Scientist: The target is an EthD family reductase from bacteria.
Target sequence: MIKVSVFYPNEEGKTFDMAYYLDKHVPLVSKTLGAALKDSSYEKGLAATEPDTPAPYVAIASLYFESMEEFGKAFEQAAPTLMADLPNFTDIEPVGQISEVMG
Starting nanobody, our first template, numbered straight along the chain: QVQLVESGGGLVQAGGSLRLSCAASGFTLRSAIVWWYRQAPGKEREWVAAIIVSSDSTWYADSVKGRFTISRDNAKNTVYLQMNSLKPEDTAVYYCNVFNFPSLADYESYWGQGTQVTVSA

Predicted starting complex, target first:
């Protein structure tokens, strides 16, 4: 199983429209990735584990695919649509990570 | 200007070997995912193999596992597909696709023109 993590860094002067993200972008992710998306979660950052420290990320998405093949096909198809929607809710540069699920 | 150029295709007898190359210009492959696909006439494009260049992690379709090996040469900015024990069913145009993922906002996806592999019985 392949996990794609998307991190939105919490940076001074940047904005993130959580309402648009949840109401428009998240459904768009499900629609464009379709059956290839086996599971997903979307998180709002609350705090860092250090005292009195803001969350390092305002939002995190976790996207799960059965295999590298399924991920590659789905992302190639969906990426133009999903990337074009980014400016509608954020000026944050998202950080992506591709992981193999080991446990 | 980004370009991907596949090479190394040709006509080979069943049981033979070929090495395909996917050479990139205009960017480095160091942080890329490289995909190999193939398409036989009248059939849908089929995934063959993938490599995450930075970690050397590789994946293969079941139909080629144990026969094909994907590798890289960072100095030549090139990914290879070594094809051994070729079968007539491997006859297709082979394509490389590169996906650079420096950020989700600046994803890059490029396709080569393809190289023909023909395996005779």
């Amino acid at each position: 199983m392949i996990k794609v993590s998307v991190f939105y860094p919490n940076e001074e002067g940047k904005t993130f429209d959580m309402a648009y993200y949840l109401d428009k972008h998240v459904p768009l992710v499900s629609k464009t990735l379709g059956a290839a998306l086996k599971d997903s979660s979307y998180e709002k950052g609350l705090a860092a584990t250090e005292p009195d420290t803001p969350a390092p990320y305002v939002a995190i998405a976790s996207l799960y695919f059965e295999s590298m093949e399924e991920f590659g096909k789905a992302f190639e198809q969906a990426a133009p649509t999903l990337m074009a929607d980014l400016p509608n809710f954020t000026d944050i540069e998202p950080v992506g990570q591709i992981s193999e699920v080991m446990g | 200007q980004v370009q991907l150029v596949e090479s190394g295709g040709g006509l080979v007898q069943a049981g033979g070997s070929l090495r395909l190359s996917c050479a990139a210009s205009g960017f480095t492959l160091r942080s890329a995912i490289v995909w190999w696909y193939r398409q036989a006439p009248g059939k849908e494009r089929e995934w063959v193999a993938a490599i995450i260049v930075s970690s050397d992690s590789t994946w293969y379709a079941d139909s080629v596992k144990g026969r094909f090996t994907i590798s890289r040469d960072n100095a030549k900015n090139t990914v290879y597909l070594q094809m051994n024990s070729l079968k007539p069913e491997d006859t297709a145009v082979y394509y490389c696709n590169v996906f650079n993922f420096p950020s989700l906002a600046d994803y890059e996806s490029y396709w080569g023109q393809g190289t023909q592999v023909t395996v005779s019985a």
Nothing here has been measured in a lab: the structures are computed, and each mutation's effect is called from how a structure prediction model scored the interface. What would you expect if F101V were applied to the binder and then tested against the target?

Colleague: Expect weaker binding, by the prediction. Phe101 sits in CDR3, and in the template its ring packs against the target's Phe75, a helix residue. In the modelled candidate, Val101 keeps no steady contact with the target. Valine is also greasy, but it is smaller and has no aromatic ring, so it probably can't fill the space beside Phe75. The template stays as it was.

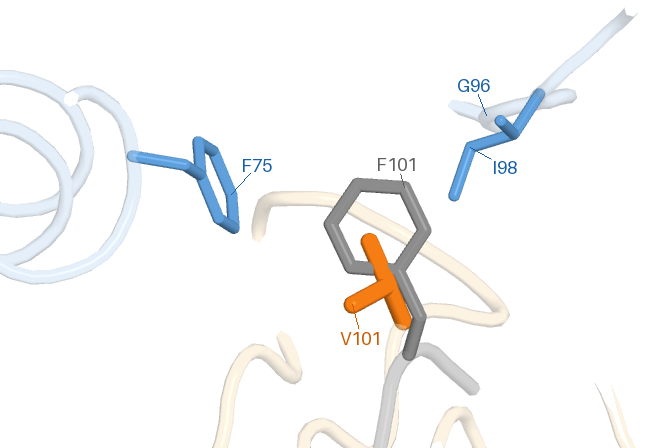
F101V in close-up, with the old side chain in gray, the new one in orange and the target's Phe75, Gly96 and Ile98 in blue. The close-ups each come from a single predicted structure, whose polar contacts are dashed; only those that persist from model to model count as bonds in the text.

Scientist: Now another CDR3 position. Does Y107R hurt or help the binder's binding to the target?

Colleague: It hurts, and the predicted loss is large. Tyr107 lies against Ala79 and Met83 on one of the target's helices. With arginine there, the model no longer settles on a reliable placement for the binder, so there are no new contacts to read. A likely reason is that a charged side chain is a poor match for two nonpolar neighbors. Tyr107 is kept.

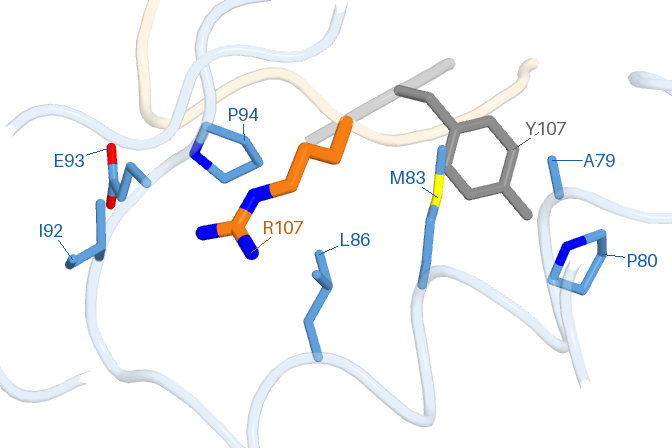
Y107R in close-up, with the target's Ala79, Pro80, Met83, Leu86, Ile92, Glu93 and Pro94.

Scientist: Back to position 101, still phenylalanine in the template. Does F101T strengthen or weaken the complex with the target?

Colleague: It weakens it, according to the prediction. Phe101's packing on the target's Phe75 disappears, and Thr101 finds no steady partner of its own. Threonine is small and partly polar, so it presumably offers too little nonpolar surface to replace the ring. The template is unchanged.

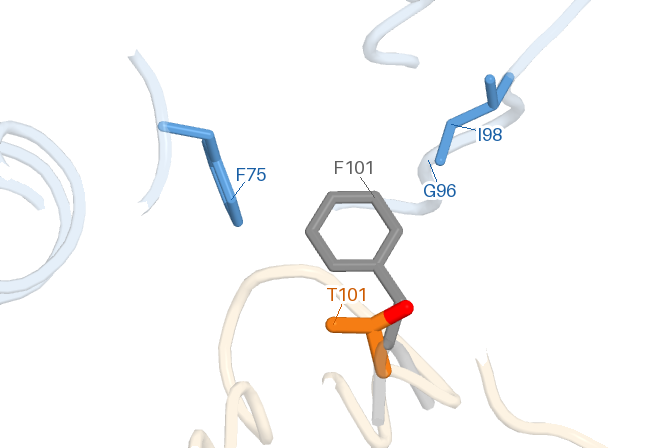
F101T in close-up, with the target's Phe75, Gly96 and Ile98.

Scientist: What would you expect if Y107W were applied to the binder and then tested against the target? That swaps one aromatic residue for a larger one.

Colleague: Expect weaker binding, though the predicted drop is smaller than the one for arginine at this position. Trp107 still packs on the target's Ala79 and Met83, and it adds Pro80. So the contact list, if anything, grows, and it doesn't explain the result. Perhaps the bulkier side chain fits less comfortably, but that is a guess. Tyrosine stays at 107.

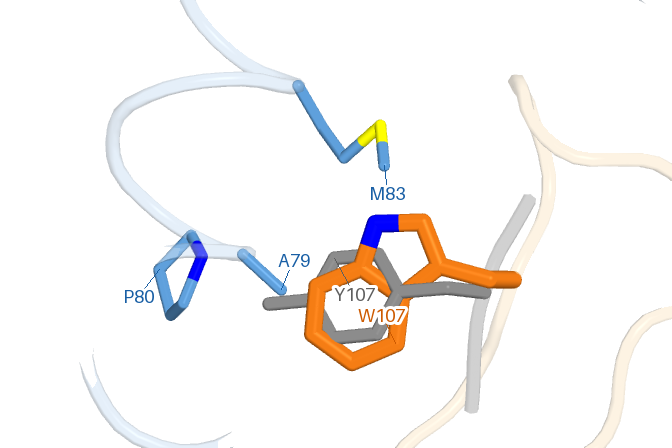
Y107W in close-up, with the target's Ala79, Pro80 and Met83.

Scientist: Say whether S109D hurts or helps the binder's binding to the target.

Colleague: It hurts, the model predicts. Ser109, near the end of CDR3, hydrogen-bonds to the target's Glu76. Asp109 has no steady contact with the target. The binder's Arg45, in the framework, does pick up a salt bridge with Glu76 in this candidate, yet the overall call is still worse. The likely problem is charge: aspartate and glutamate are both negative, so they should repel each other. The template keeps Ser109.

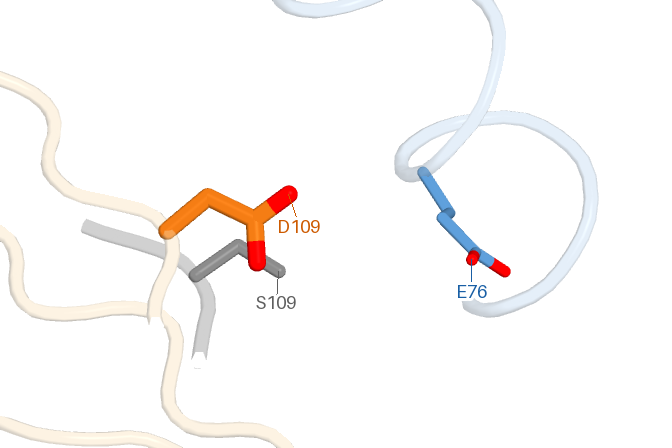
S109D in close-up, with the target's Glu76.

Scientist: Turning to CDR1, does W35M strengthen or weaken the complex with the target?

Colleague: It does neither; predicted binding is about the same. Trp35 packs on the target's Met68, Phe71 and Gly72. Met35 keeps Met68 and Gly72 but loses Phe71, and over in CDR3 the binder's Ser103 stops packing on the target's Glu93. Methionine is nonpolar and flexible, which may be enough to hold most of this patch without the indole ring. With no gain to carry forward, the template still has Trp35.

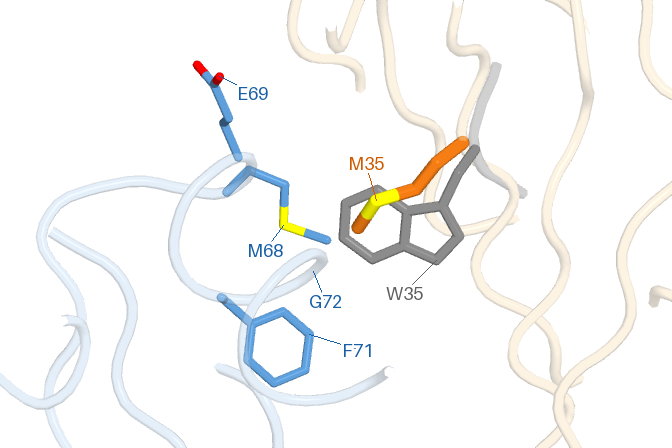
W35M in close-up, with the target's Met68, Glu69, Phe71 and Gly72.

Scientist: Also in CDR1, what would you expect if I33D were applied to the binder and then tested against the target?

Colleague: Expect much weaker binding, on the prediction. Ile33 packs on the target's Ile98, one nonpolar side chain against another. With aspartate in its place, the model can't place the binder with any confidence, so no contacts can be described for the candidate. Putting a negative charge where isoleucine met isoleucine would plausibly cost a good deal, since nothing nonpolar remains to cover Ile98. Ile33 is retained.

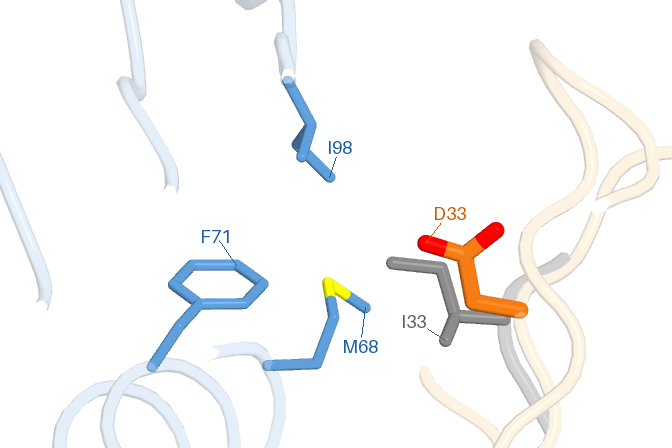
I33D in close-up, the variant laid onto the earlier design's pose, with the target's Met68, Phe71 and Ile98.

Scientist: In CDR3 again, does L104V hurt or help the binder's binding to the target?

Colleague: Neither, as far as the model can tell: the predicted binding is roughly unchanged. Leu104 reaches four target residues, Val6, Phe75, Met83 and Pro94. The shorter Val104 touches only Pro94 and Val95. You might expect that loss to show, and the contacts don't say why it doesn't. What the two residues share is a nonpolar side chain that still meets Pro94. The template keeps Leu104.

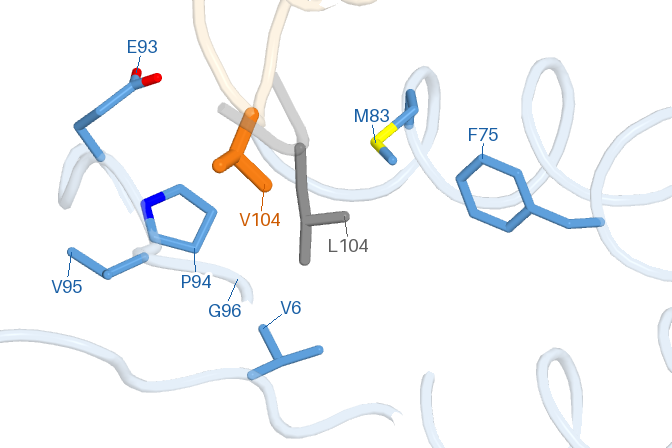
L104V in close-up, with the target's Val6, Phe75, Met83, Glu93, Pro94, Val95 and Gly96.

Scientist: Does N97K strengthen or weaken the complex with the target? Asn97 is at the start of CDR3.

Colleague: It weakens it, in the prediction, despite what the contacts seem to promise. Asn97 hardly meets the target's Glu76. Lys97 packs on Glu76 and forms a salt bridge with it, a sensible pairing of opposite charges. The modelled contacts give no reason for the worse result. What it does show is that a new salt bridge doesn't guarantee a better candidate. Asn97 remains in the template.

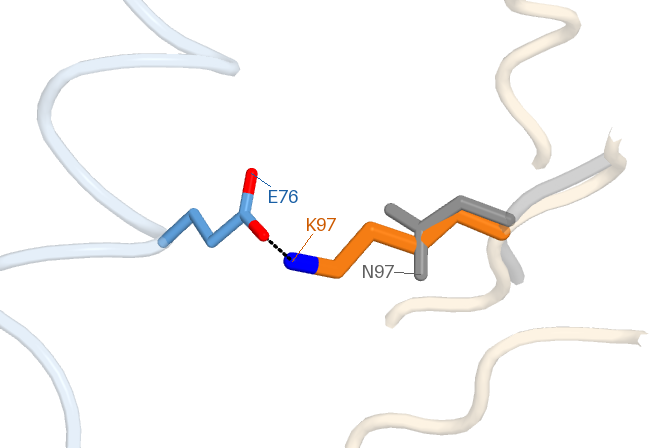
N97K in close-up, with the target's Glu76.

Scientist: Position 101 once more, with a larger aliphatic residue. What would you expect if F101I were applied to the binder and then tested against the target?

Colleague: Expect weaker binding, the model suggests. Ile101 only grazes the target's Phe75, where Phe101 packs firmly. Other binder contacts go too: Ile33 no longer packs on the target's Ile98, and Leu104 no longer packs on Met83. Asp106 also moves out of the neighborhood of the target's Glu93, which should be a small relief, as both are negative. Valine, threonine and isoleucine all fall short here, so the aromatic ring itself seems to matter. Phe101 stays.

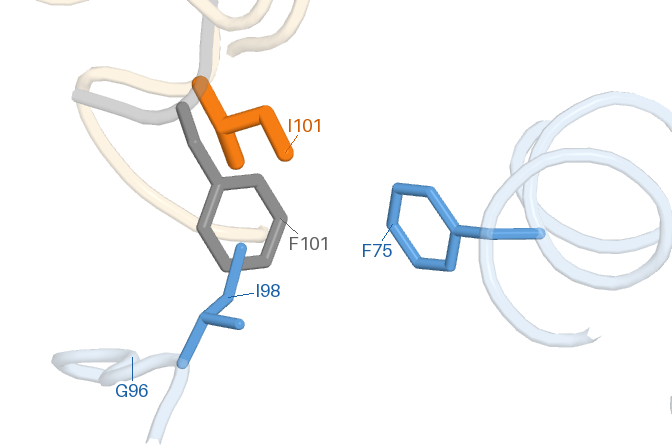
F101I in close-up, with the target's Phe75, Gly96 and Ile98.

Scientist: Returning to CDR1, say whether W35Y hurts or helps the binder's binding to the target.

Colleague: It helps, by the prediction. Tyr35 still packs on the target's Met68 and Gly72, and its side chain now hydrogen-bonds to the backbone of both. The price is Trp35's contact with Phe71, plus the packing of the binder's Tyr107 on Met83. Tyrosine is aromatic but also carries a polar hydroxyl, so it can probably pack and hydrogen-bond in the same spot, which neither tryptophan nor methionine is seen to do here. W35Y is carried forward, and the template now has Tyr35.

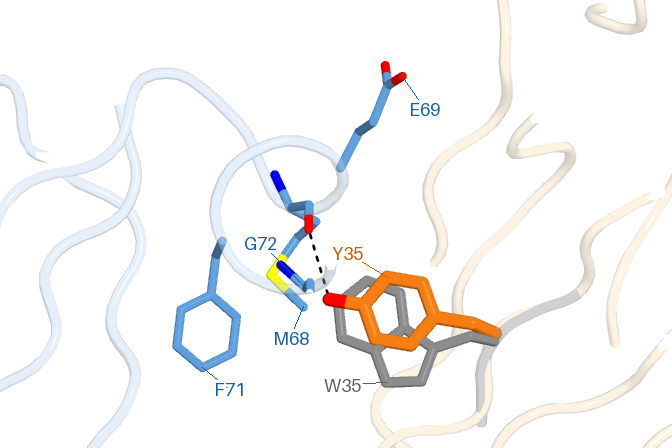
W35Y in close-up, with the target's Met68, Glu69, Phe71 and Gly72.

Scientist: With Tyr35 in place, does Y107K strengthen or weaken the complex with the target?

Colleague: It weakens it, and by a lot in the prediction. In this new template, Tyr107 packs on the target's Phe75 and Ala79 and hydrogen-bonds to Glu76. Lys107 does none of that and only brushes Met83. The binder's Phe101 loses its packing on Phe75 as well. Lysine could in principle pair with Glu76, but the model shows no such bridge; the loss of an aromatic surface is the likelier reason for the drop. Tyr107 is kept.

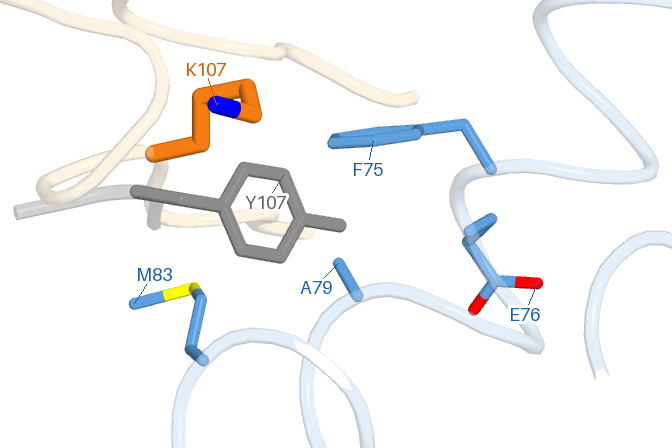
Y107K in close-up, with the target's Phe75, Glu76, Ala79 and Met83.

Scientist: And the opposite charge at that position: what would you expect if Y107D were applied to the binder and then tested against the target?

Colleague: Expect much weaker binding, again only as a prediction. The model finds no dependable placement for this candidate, so Tyr107's contacts with the target's Phe75, Ala79 and Glu76 have no readable replacement. Aspartate is small and negative, so it would be expected to pack poorly on Phe75 and to repel Glu76. The template doesn't change.

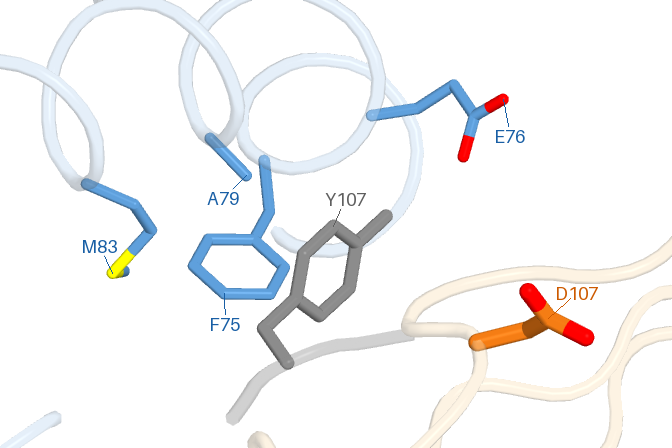
Y107D in close-up, the variant laid onto the earlier design's pose, with the target's Phe75, Glu76, Ala79 and Met83.

Scientist: Does S103R hurt or help the binder's binding to the target? Ser103 is in CDR3.

Colleague: It helps, the model predicts. Ser103 packs on the target's Glu93, a loop residue, and hydrogen-bonds to it. Arg103 still packs there, and it replaces the hydrogen bond with a salt bridge. Arginine is long and positive, so it suits a negative partner, and it may also offset the binder's own Asp106, which sat close to Glu93 in the starting design. S103R is carried forward, so the template now has Tyr35 and Arg103.

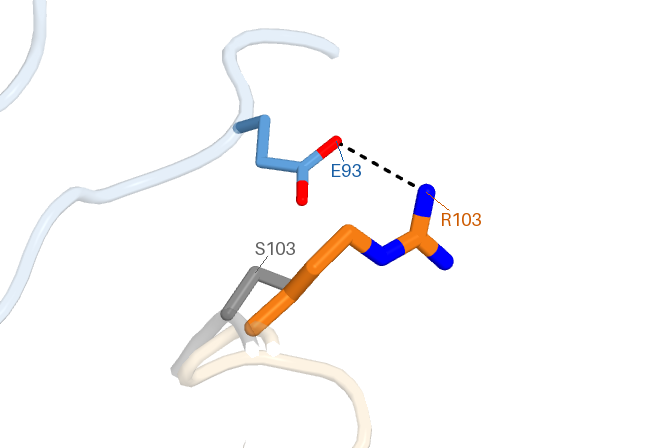
S103R in close-up, with the target's Glu93.

Scientist: Now that arginine is there, does R103P strengthen or weaken the complex with the target?

Colleague: It weakens it, in the model's view. Pro103 still packs on the target's Glu93, but the salt bridge is gone. Proline has no charge to offer, which is the simplest explanation: touching Glu93 appears to be worth less than answering its charge. Arg103 stays in the template.

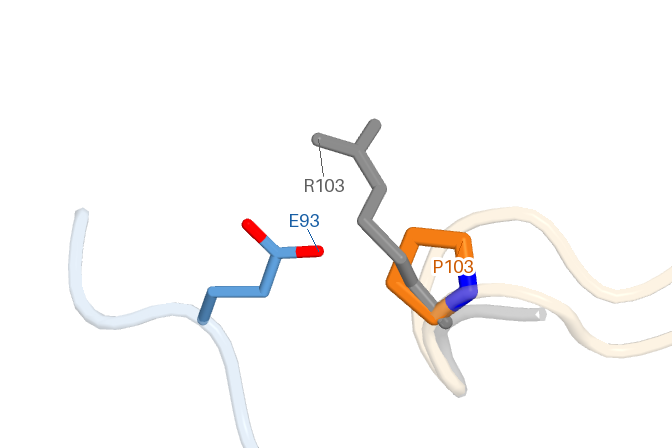
R103P in close-up, with the target's Glu93.

Scientist: Next door, what would you expect if L104W were applied to the binder and then tested against the target?

Colleague: Expect stronger binding, probably. In the current template, Leu104 packs on the target's Val6, Met83 and Pro94. Trp104 keeps all three and adds Val4, Phe75 and Gly96. Nearby, the binder's Phe99 gains packing on the target's Phe71, and Ala105 on Pro94. A big aromatic side chain can cover more of this nonpolar surface than leucine can, which is the likely source of the gain. L104W is carried forward.

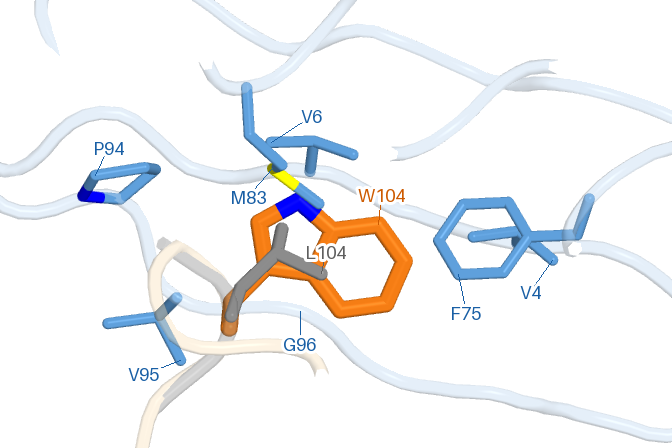
L104W in close-up, with the target's Val4, Val6, Phe75, Met83, Pro94, Val95 and Gly96.

Scientist: So which design is best overall, and how does it compare with the start?

Colleague: It's the template as it now stands, the starting nanobody with W35Y/S103R/L104W. Its predicted binding is far better than the starting design's, and the model is confident in the interface.
Final sequence: QVQLVESGGGLVQAGGSLRLSCAASGFTLRSAIVYWYRQAPGKEREWVAAIIVSSDSTWYADSVKGRFTISRDNAKNTVYLQMNSLKPEDTAVYYCNVFNFPRWADYESYWGQGTQVTVSA

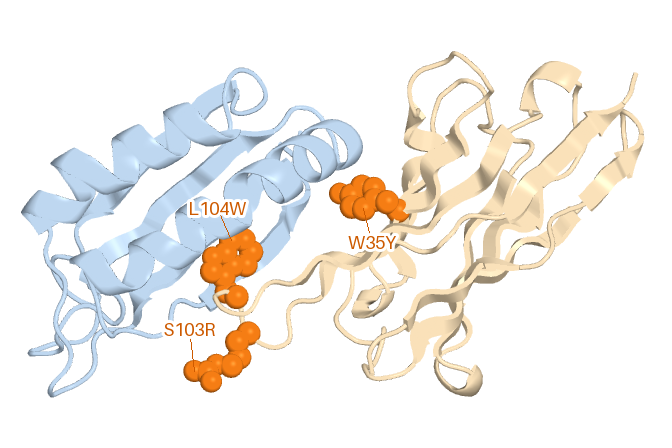
The whole final complex, with the target in pale blue, the binder in pale orange and the side chains that differ from the start as orange spheres.

Scientist: What does this target want from a binder?

Colleague: Mostly nonpolar and aromatic cover, with charge only where it has a partner. The center is the target's Phe75, with Val4, Val6, Met83 and Pro94 around it. For that region the predictions favor tryptophan at 104, while leucine and valine there come out about level with each other. They favor phenylalanine at 101 over valine, threonine or isoleucine.

At 107 they favor tyrosine. Tryptophan costs something, and arginine, lysine and aspartate cost far more, so avoid charge there of either sign. Position 33 wants a nonpolar residue such as isoleucine facing Ile98; aspartate is the one alternative tried, and it does badly.

At 35, tyrosine is favored because it seems to combine packing with hydrogen bonds to the backbone of Met68 and Gly72. Tryptophan and methionine are roughly equal behind it.

The target's acidic residues need more care. Opposite Glu93, arginine at 103 is favored over serine and proline. Near Glu76, serine at 109 does better than aspartate, which fits avoiding a second negative charge. But lysine at 97 also does worse than asparagine, even with its salt bridge to Glu76, so a positive charge isn't a sure gain, and the contacts don't tell us why.

All of this is what the model favors. Whether any of these candidates really binds is still unknown.